# Side-chain swaps in a minibinder against a DUF6950 protein

How do you grip exposed leucines when charged residues sit right beside them? That was the problem at this site on a DUF6950 domain-containing protein from Alteromonadaceae. Helical turns presented greasy side chains, while nearby loops offered arginines and backbone groups, which are costly to take out of water without a polar partner.

Target sequence: MRLPDWLDSTNSYLETCRTKQFVWGEHDCCLFAAEVAKRITGIDYAQDFRGHYSTEKGALRAIRKYGAGNLPDTVNKYLGEPVPPLLLRRGDAALMKVDGLIGYAIGVCWVGGLVYVGQNGLVSMPLNYAICGWRVG

Starting binder: MKKLSAEELIKLILEEVKKYQEENGAPLDEADEKARKNYLIELHKKGKKPFEKQVKKLFKALQGKGRRFYEELKKQ

Predicted structure:
């Protein structure tokens, strides 16, 4: 299910993200995880969302319009049933609880835990922050 | 069978996770193993019931592998 070059492609992408700033609708947690998933599978799970929001409120409206009403159910719609965090592989999506209108963020399981998009670059977090996740590919 | 220490229990659970990941083409390196060990340590600190709940989900997700092991854990 994973493309042959997924690891090198993902590593290259993560390197471009190290100091990249968070921007709703361009580089946010969902679009970050979707780009990783695209490099792994060739499928753009965020295709319906691109170009439809540029703010946090806009992201929530897009989830309601194109998703399943909230972020976890939206990811379930595209990636199926979640798995326990201990079974996540590098590149798999991870759900975290955060403050804000959406209430959740999507990180990516990587070496040593999770990575996600912070305000001014990638942030590493322990695996314990994952509520659950989804296998990609 | 004697009750296992928390450390022994976590070690056994990690061994099952490692086997599963290797069988599915995703072997864990040293950093991956440490992250999962720390996850289990922190989960165990939350108490027996939260720990058992997550362990039950884990072995269910392993598609019944380790069912005998999970049943033994419940006796702890």
């Amino acid at each position: 299910m994973r493309l042959p070059d997924w690891l090198d492609s993902t590593n290259s992408y993560l390197e471009t993200c190290r100091t990249k700033q968070f921007v709703w609708g361009e580089h946010d947690c969902c679009l970050f995880a979707a780009e990783v998933a695209k490099r792994i599978t060739g499928i753009d799970y965020a295709q319906d969302f691109r170009g439809h929001y540029s703010t946090e409120k806009g992201a929530l409206r897009a989830i309601r319009k194109y998703g399943a009403g909230n972020l976890p159910d939206t990811v379930n719609k595209y990636l199926g049933e979640p798995v326990p965090p201990l079974l996540l592989r590098r590149g798999d999506a991870a759900l975290m609880k955060v403050d804000g209108l959406i209430g959740y963020a999507i990180g990516v399981c990587w070496v040593g835990g999770l990575v996600y998009v912070g305000q001014n670059g990638l942030v590493s977090m322990p695996l314990n922050y994952a509520i659950c996740g989804w296998r990609v590919g | 069978m004697k009750k296992l220490s928390a450390e022994e229990l976590i070690k056994l659970i990690l061994e099952e996770v490692k086997k599963y990941q290797e069988e599915n083409g995703a072997p864990l390196d040293e950093a991956d193993e440490k992250a999962r060990k720390n996850y289990l340590i922190e989960l165990h600190k939350k108490g027996k019931k939260p720990f058992e709940k997550q362990v039950k989900k884990l072995f269910k997700a392993l598609q019944g592998k380790g069912r005998r092991f999970y049943e033994e854990l419940k006796k702890q």

The structures and binding effects here were all computed, so they may not hold at the bench.

A script chose the swaps and applied each step to the working design, meaning the best one so far. The helical binder had 76 residues, and every residue mentioned with a higher number belongs to the target, while the rest belong to the binder.

## Step 1: Q21S

Q21, on binder helix 1, lay against target L87 and hydrogen-bonded to the backbone of L87 and L88. With serine there, predicted binding was much weaker. S21 had no stable contact with the target, and the D32 salt bridge to R90 and the R36 contact with L127 also disappeared. Serine was probably too short to span the gap.

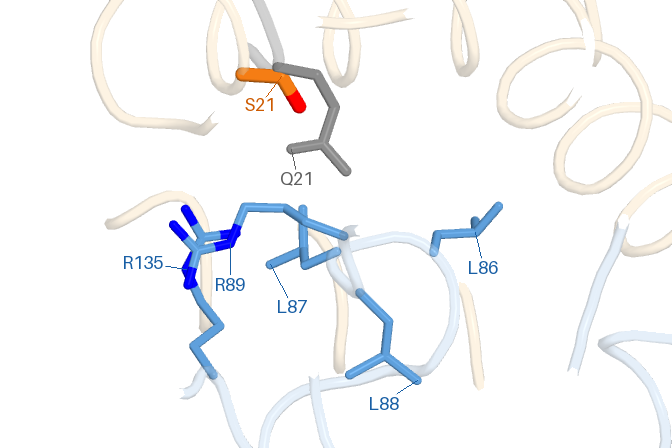
Q21S near target L87, L88 and R89, with the old side chain gray, the new one orange and target residues blue. Each close-up shows one of several predicted models, with close polar atoms joined by dashes; the description keeps to bonds found in a majority of the models.

## Step 2: A31F/A35M

On helix 2, A31 grazed V111 and G112, while A35 rested on G112. Computed binding went down. F31 reached R90, W110, V111 and G112, and M35 met C109, G113 and L127, but contacts shuffled elsewhere, with Q21 trading the L88 backbone for R135 and R36 leaving L127. The added bulk may have disturbed the existing fit.

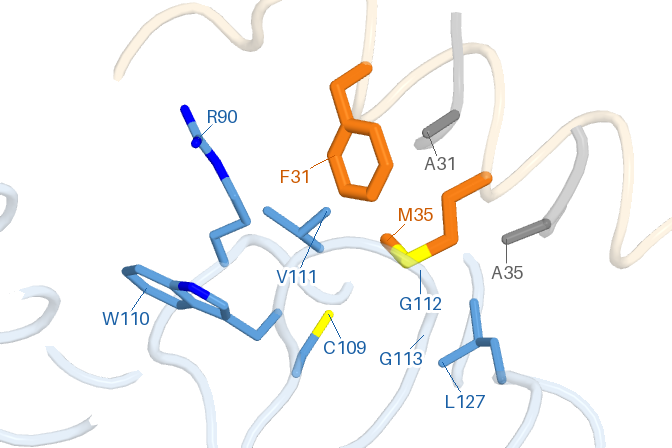
A31F/A35M with target R90, C109 through G113, and L127.

## Step 3: Y39Q/L40Y

Y39, on helix 2, spread across P85, L86, L127 and N128 and made a backbone hydrogen bond to N128. Its neighbor L40 touched L86. The variant was far less likely to bind, by the model, and could not be placed reliably on the target. Losing the ring at 39 or crowding at 40 could have been responsible.

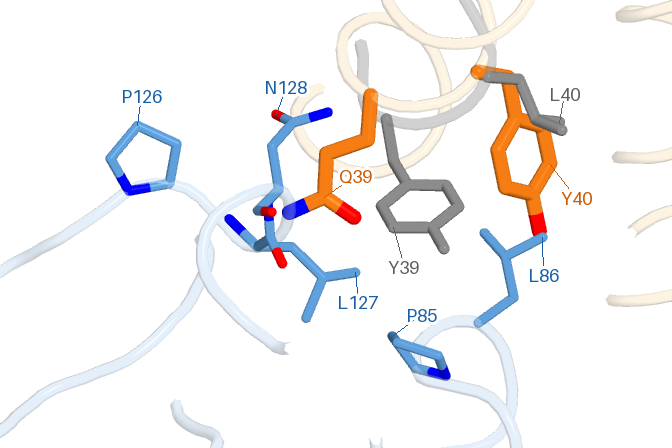
Y39Q/L40Y laid onto the earlier design's pose, near target P85, L86, L127 and N128.

## Step 4: A35L

This swap enlarged the helix 2 alanine facing G112. Predicted affinity fell. L35 touched G112 and L127, but the binder shifted, and although new contacts formed, Q21 again let go of the L88 backbone and R36 of L127. Since A35 changed alone, this suggested that it had little room to grow.

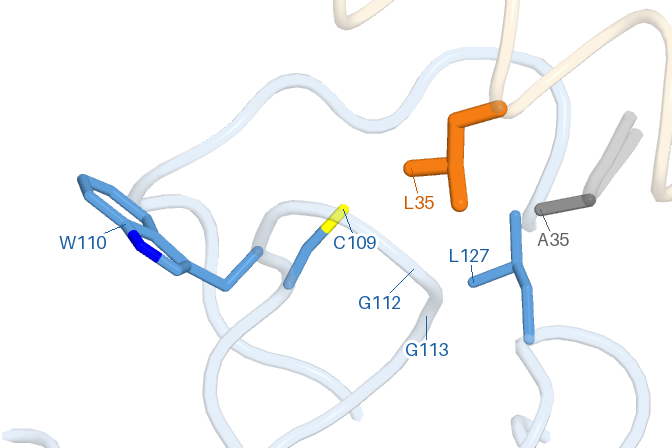
A35L beside target G112, G113 and L127.

## Step 5: D29S/D32E

D29, in a binder loop, and D32, on helix 2, each formed a salt bridge with R90. Predicted binding was stronger, and the pair entered the working design. E32 kept the bridge and also lay along R90 and V111, whereas S29 only brushed V111. Either glutamate's reach or the removal of a neighboring negative charge might have helped.

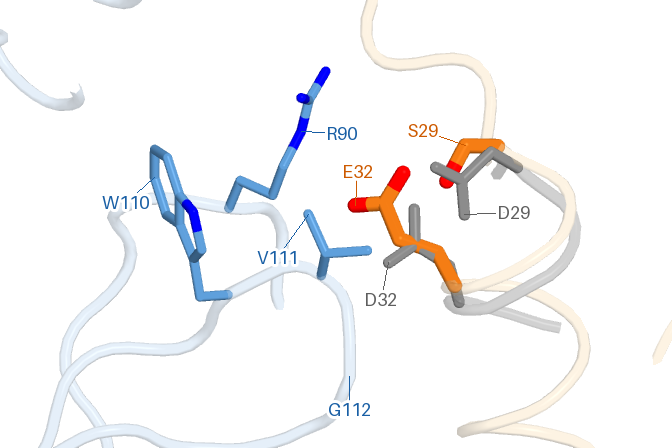
D29S/D32E with target R90, V111 and G112.

## Step 6: Q21F

Q21 still touched L87 and hydrogen-bonded to the backbone of L87 and L88. Computed binding went up with phenylalanine, which was carried forward. The ring covered L87, L88 and R89, and Y20 gained a hydrogen bond to R135, although V17 and A26 lost their contacts. Broad nonpolar packing apparently more than repaid the lost polar bonds, something serine had been too small to do.

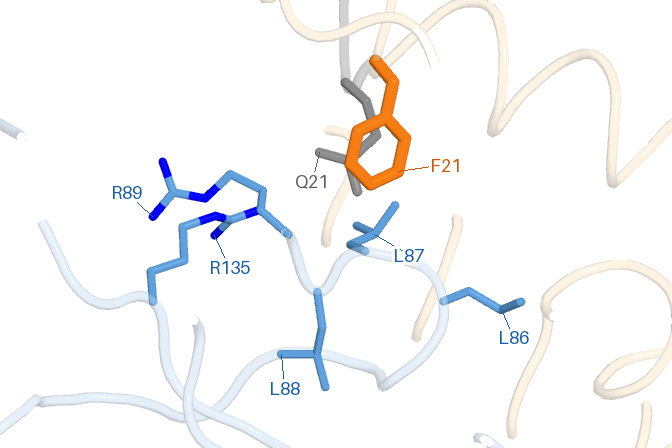
Q21F with target L87, L88, R89 and R135.

## Step 7: Y20L/R36Q

Y20, on helix 1, touched L87 and hydrogen-bonded to R135. R36, on helix 2, bonded to the backbone of L86 and L88 while leaning on L86 and L127. Predicted affinity fell sharply. L20 hardly reached L87, and Q36 retained only the interactions with L86. Each shorter side chain gave something up, so both may have contributed.

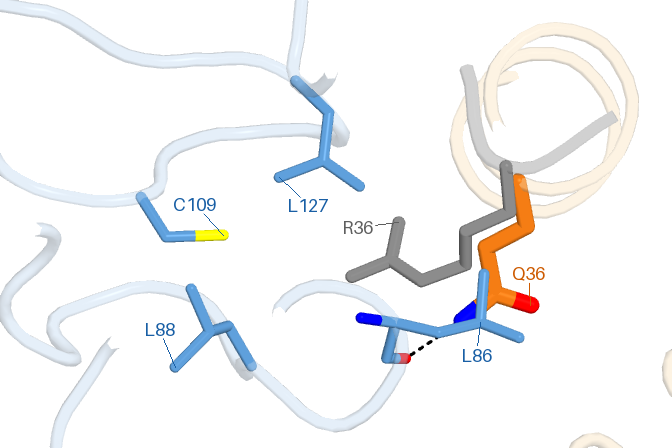
R36Q with target L86, L88 and L127.

## Step 8: A31Q/L58F

A31 skimmed V111 and G112, and L58, on helix 3, nestled against L86 and L87. The result was expected to be a weaker binder. Q31 settled onto V111 and G112, F58 kept the leucine's partners, and V17 regained L86. Those contacts did not explain the decline.

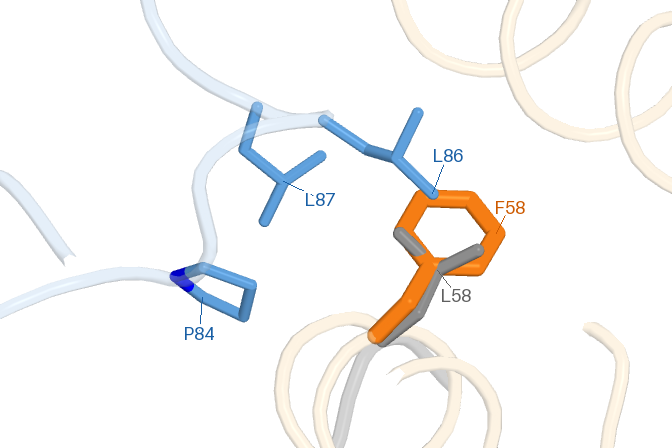
L58F with target P84, L86 and L87.

## Step 9: Y39N/L40F

Y39 spanned the patch formed by P85, L86, L127 and N128, with L40 alongside on L86. Computed binding dropped steeply, and no trustworthy arrangement of the complex emerged. As in step 3, a small amide replaced the tyrosine while position 40 became aromatic, so the two likely causes stayed entangled.

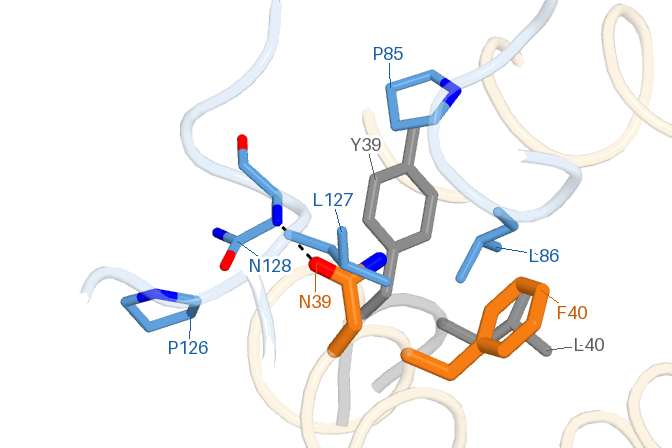
Y39N/L40F with target P85, L86, L127 and N128.

## Step 10: A35I/L40H

These helix 2 residues rested on G112 and L86, respectively. By the model, the variant was much less likely to bind, and its position on the target was uncertain. Branched isoleucine may have crowded the target's loop, and histidine was plausibly too polar a partner for L86.

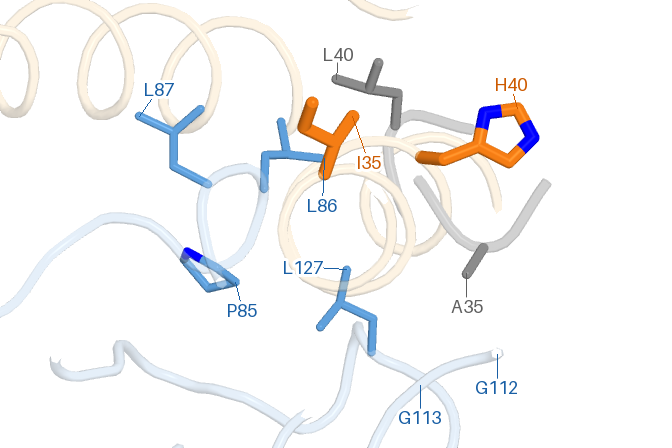
A35I/L40H superimposed on the earlier design's pose, near target L86, G112 and L127.

## Step 11: A61L

A61, on helix 3, sat against P84. Leucine made predicted binding weaker, even though it touched V83 and L87 as well as P84. The contacts gave no clear reason, though a snug space that suited a methyl group was one possibility.

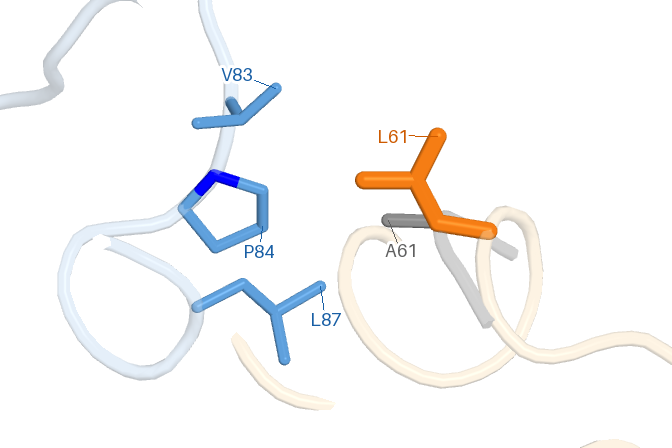
A61L with target V83, P84 and L87.

## Step 12: P50A/F59Y

Neither of these helix 3 residues had a lasting contact with the target. Predicted affinity rose, and both swaps joined the working design. A50 and Y59 made no lasting contacts either, so the interface did not account for the gain. An effect on the binder's own fold was possible, but neither swap could be credited alone.

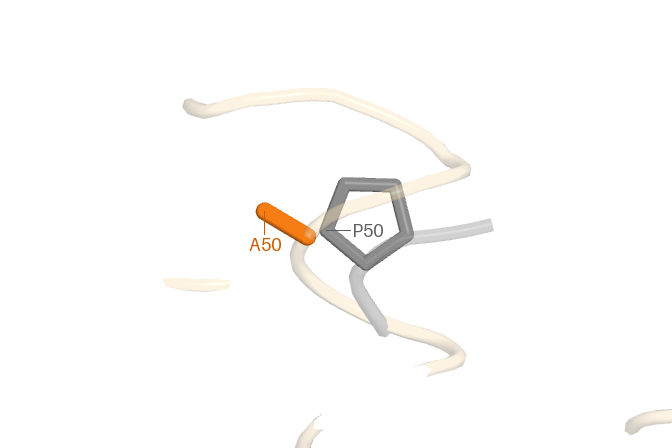
P50A, with no target residue near enough to be drawn.

## Step 13: A61L

The alanine facing P84 was swapped again, now with A50 and Y59 present. Once more, computed binding went down. L61 reached V83, P84 and L87, but L58 came away from L86 and L62 from L87. The larger side chain may have propped helix 3 off the target's leucines.

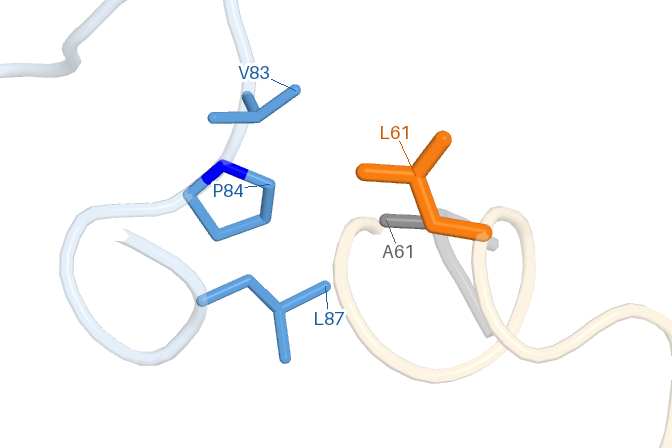
A61L beside target V83, P84 and L87.

## Step 14: A31L/L58H

A31 was in glancing contact with V111, while L58 covered L86 and L87. This variant was expected to be a far weaker binder. L31 met V111 and G112. H58 touched P84 and L86 and hydrogen-bonded to the L86 backbone, but lost L87. A polar ring in a greasy seam seemed the likelier cause, although a cost from L31 could not be excluded.

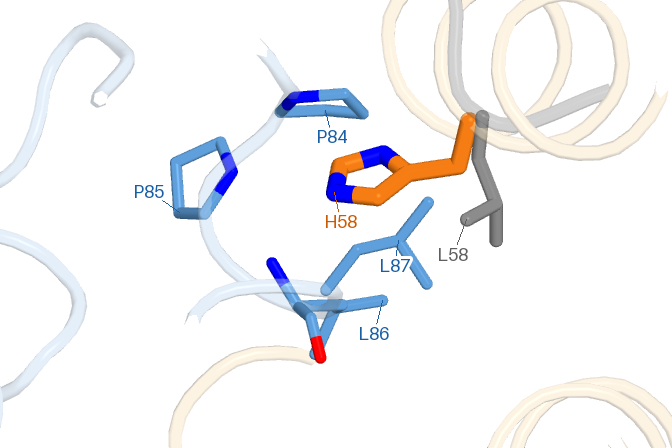
L58H with target P84 through L87.

## Step 15: K46R/L62D

K46, on helix 2, only just reached N128, and L62, on helix 3, pressed against L87. Predicted binding became far weaker. R46 stayed as peripheral as the lysine, while D62 made no consistent contact. The probable cost was replacing a nonpolar partner of L87 with a short, charged side chain that prefers water.

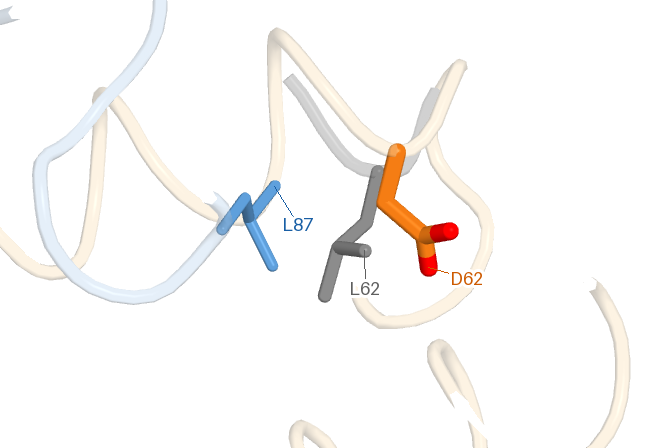
L62D with target L87.

## Step 16: Y39W/K57E

Y39 occupied its patch between P85 and N128, and K57, on helix 3, lightly touched P84. Predicted affinity fell. W39 kept the tyrosine's packing partners but lost the backbone hydrogen bond to N128, while E57 remained marginal. The bigger ring may have nudged the backbone out of position, though the charge reversal could also have mattered.

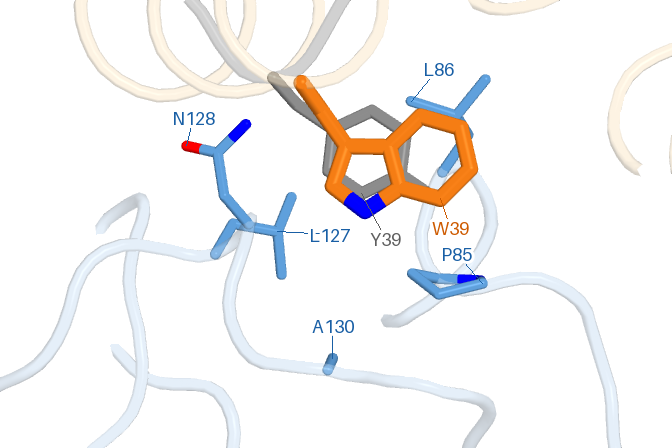
Y39W with target P85, L86, L127 and N128.

## Step 17: E32D

E32 lay along R90 and formed a salt bridge with it. Restoring aspartate left computed binding about level, and the working design kept E32. D32 held the bridge and hydrogen-bonded to the G112 backbone, while S29 gained a hydrogen bond to R90. Either acid seemed adequate, hinting that D29S had mattered in step 5.

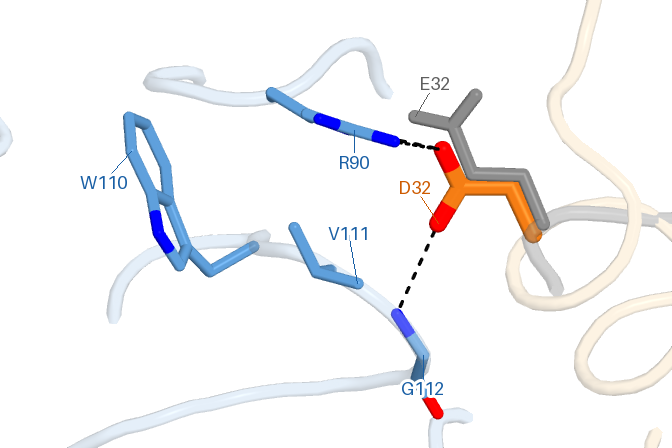
E32D with target R90, V111 and G112.

## Step 18: Y20W

Y20 rested on L87 and hydrogen-bonded to R135. Predicted affinity was essentially unchanged with tryptophan, so tyrosine stayed. W20 still covered L87 and lay against R135, which perhaps offset the missing hydrogen bond.

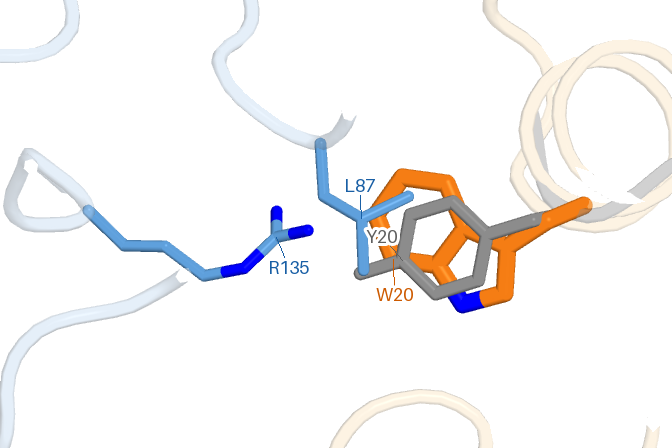
Y20W with target L87 and R135.

## Step 19: R36F

R36 donated hydrogen bonds to the backbone of L86 and L88 and touched L86 and L127. The swap made the design less likely to bind, by the model. F36 contacted L86, G112 and L127, but its ring could not donate hydrogen bonds. Unlike at position 21, packing apparently failed to compensate for leaving backbone carbonyls without a partner.

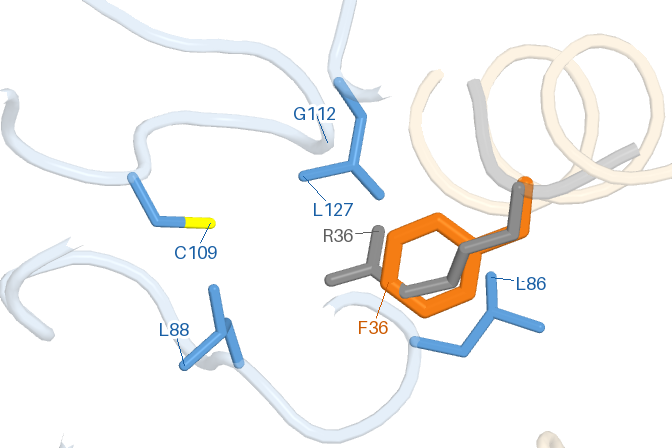
R36F with target L86, L88, G112 and L127.

## The resulting design and what the target wanted

The best design came from step 12 and carried Q21F/D29S/D32E/P50A/F59Y. Its predicted binding was far stronger than that of the starting binder, and its interface was modelled with confidence.

Final binder: MKKLSAEELIKLILEEVKKYFEENGAPLSEAEEKARKNYLIELHKKGKKAFEKQVKKLYKALQGKGRRFYEELKKQ

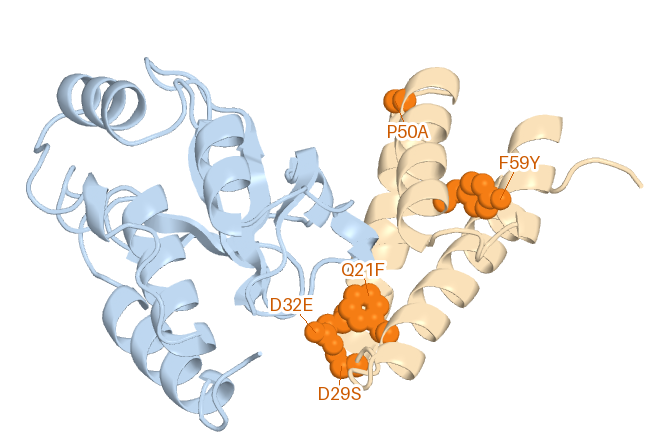
The whole final complex, with the target pale blue, the binder pale orange and side chains that differ from the start as orange spheres.

The predictions favored a nonpolar cover over target L86 and L87, built from aromatic rings at binder positions 20 and 21, tyrosine at 39, and leucines at 40, 58 and 62. The evidence for Y39 and the leucines came from paired swaps, so their individual shares remained uncertain. Around that cover, the model preferred arginine at 36 to satisfy the target's backbone, and accepted either acid at 32 opposite R90, with serine at 29.

Small residues fared best at 35 and 61, and no variant that enlarged A31 helped, although that position was never changed alone. The things to avoid, by these predictions, were a very short side chain at 21, polar replacements in the cover over the leucines, and bulk that added contacts where alanine already fit.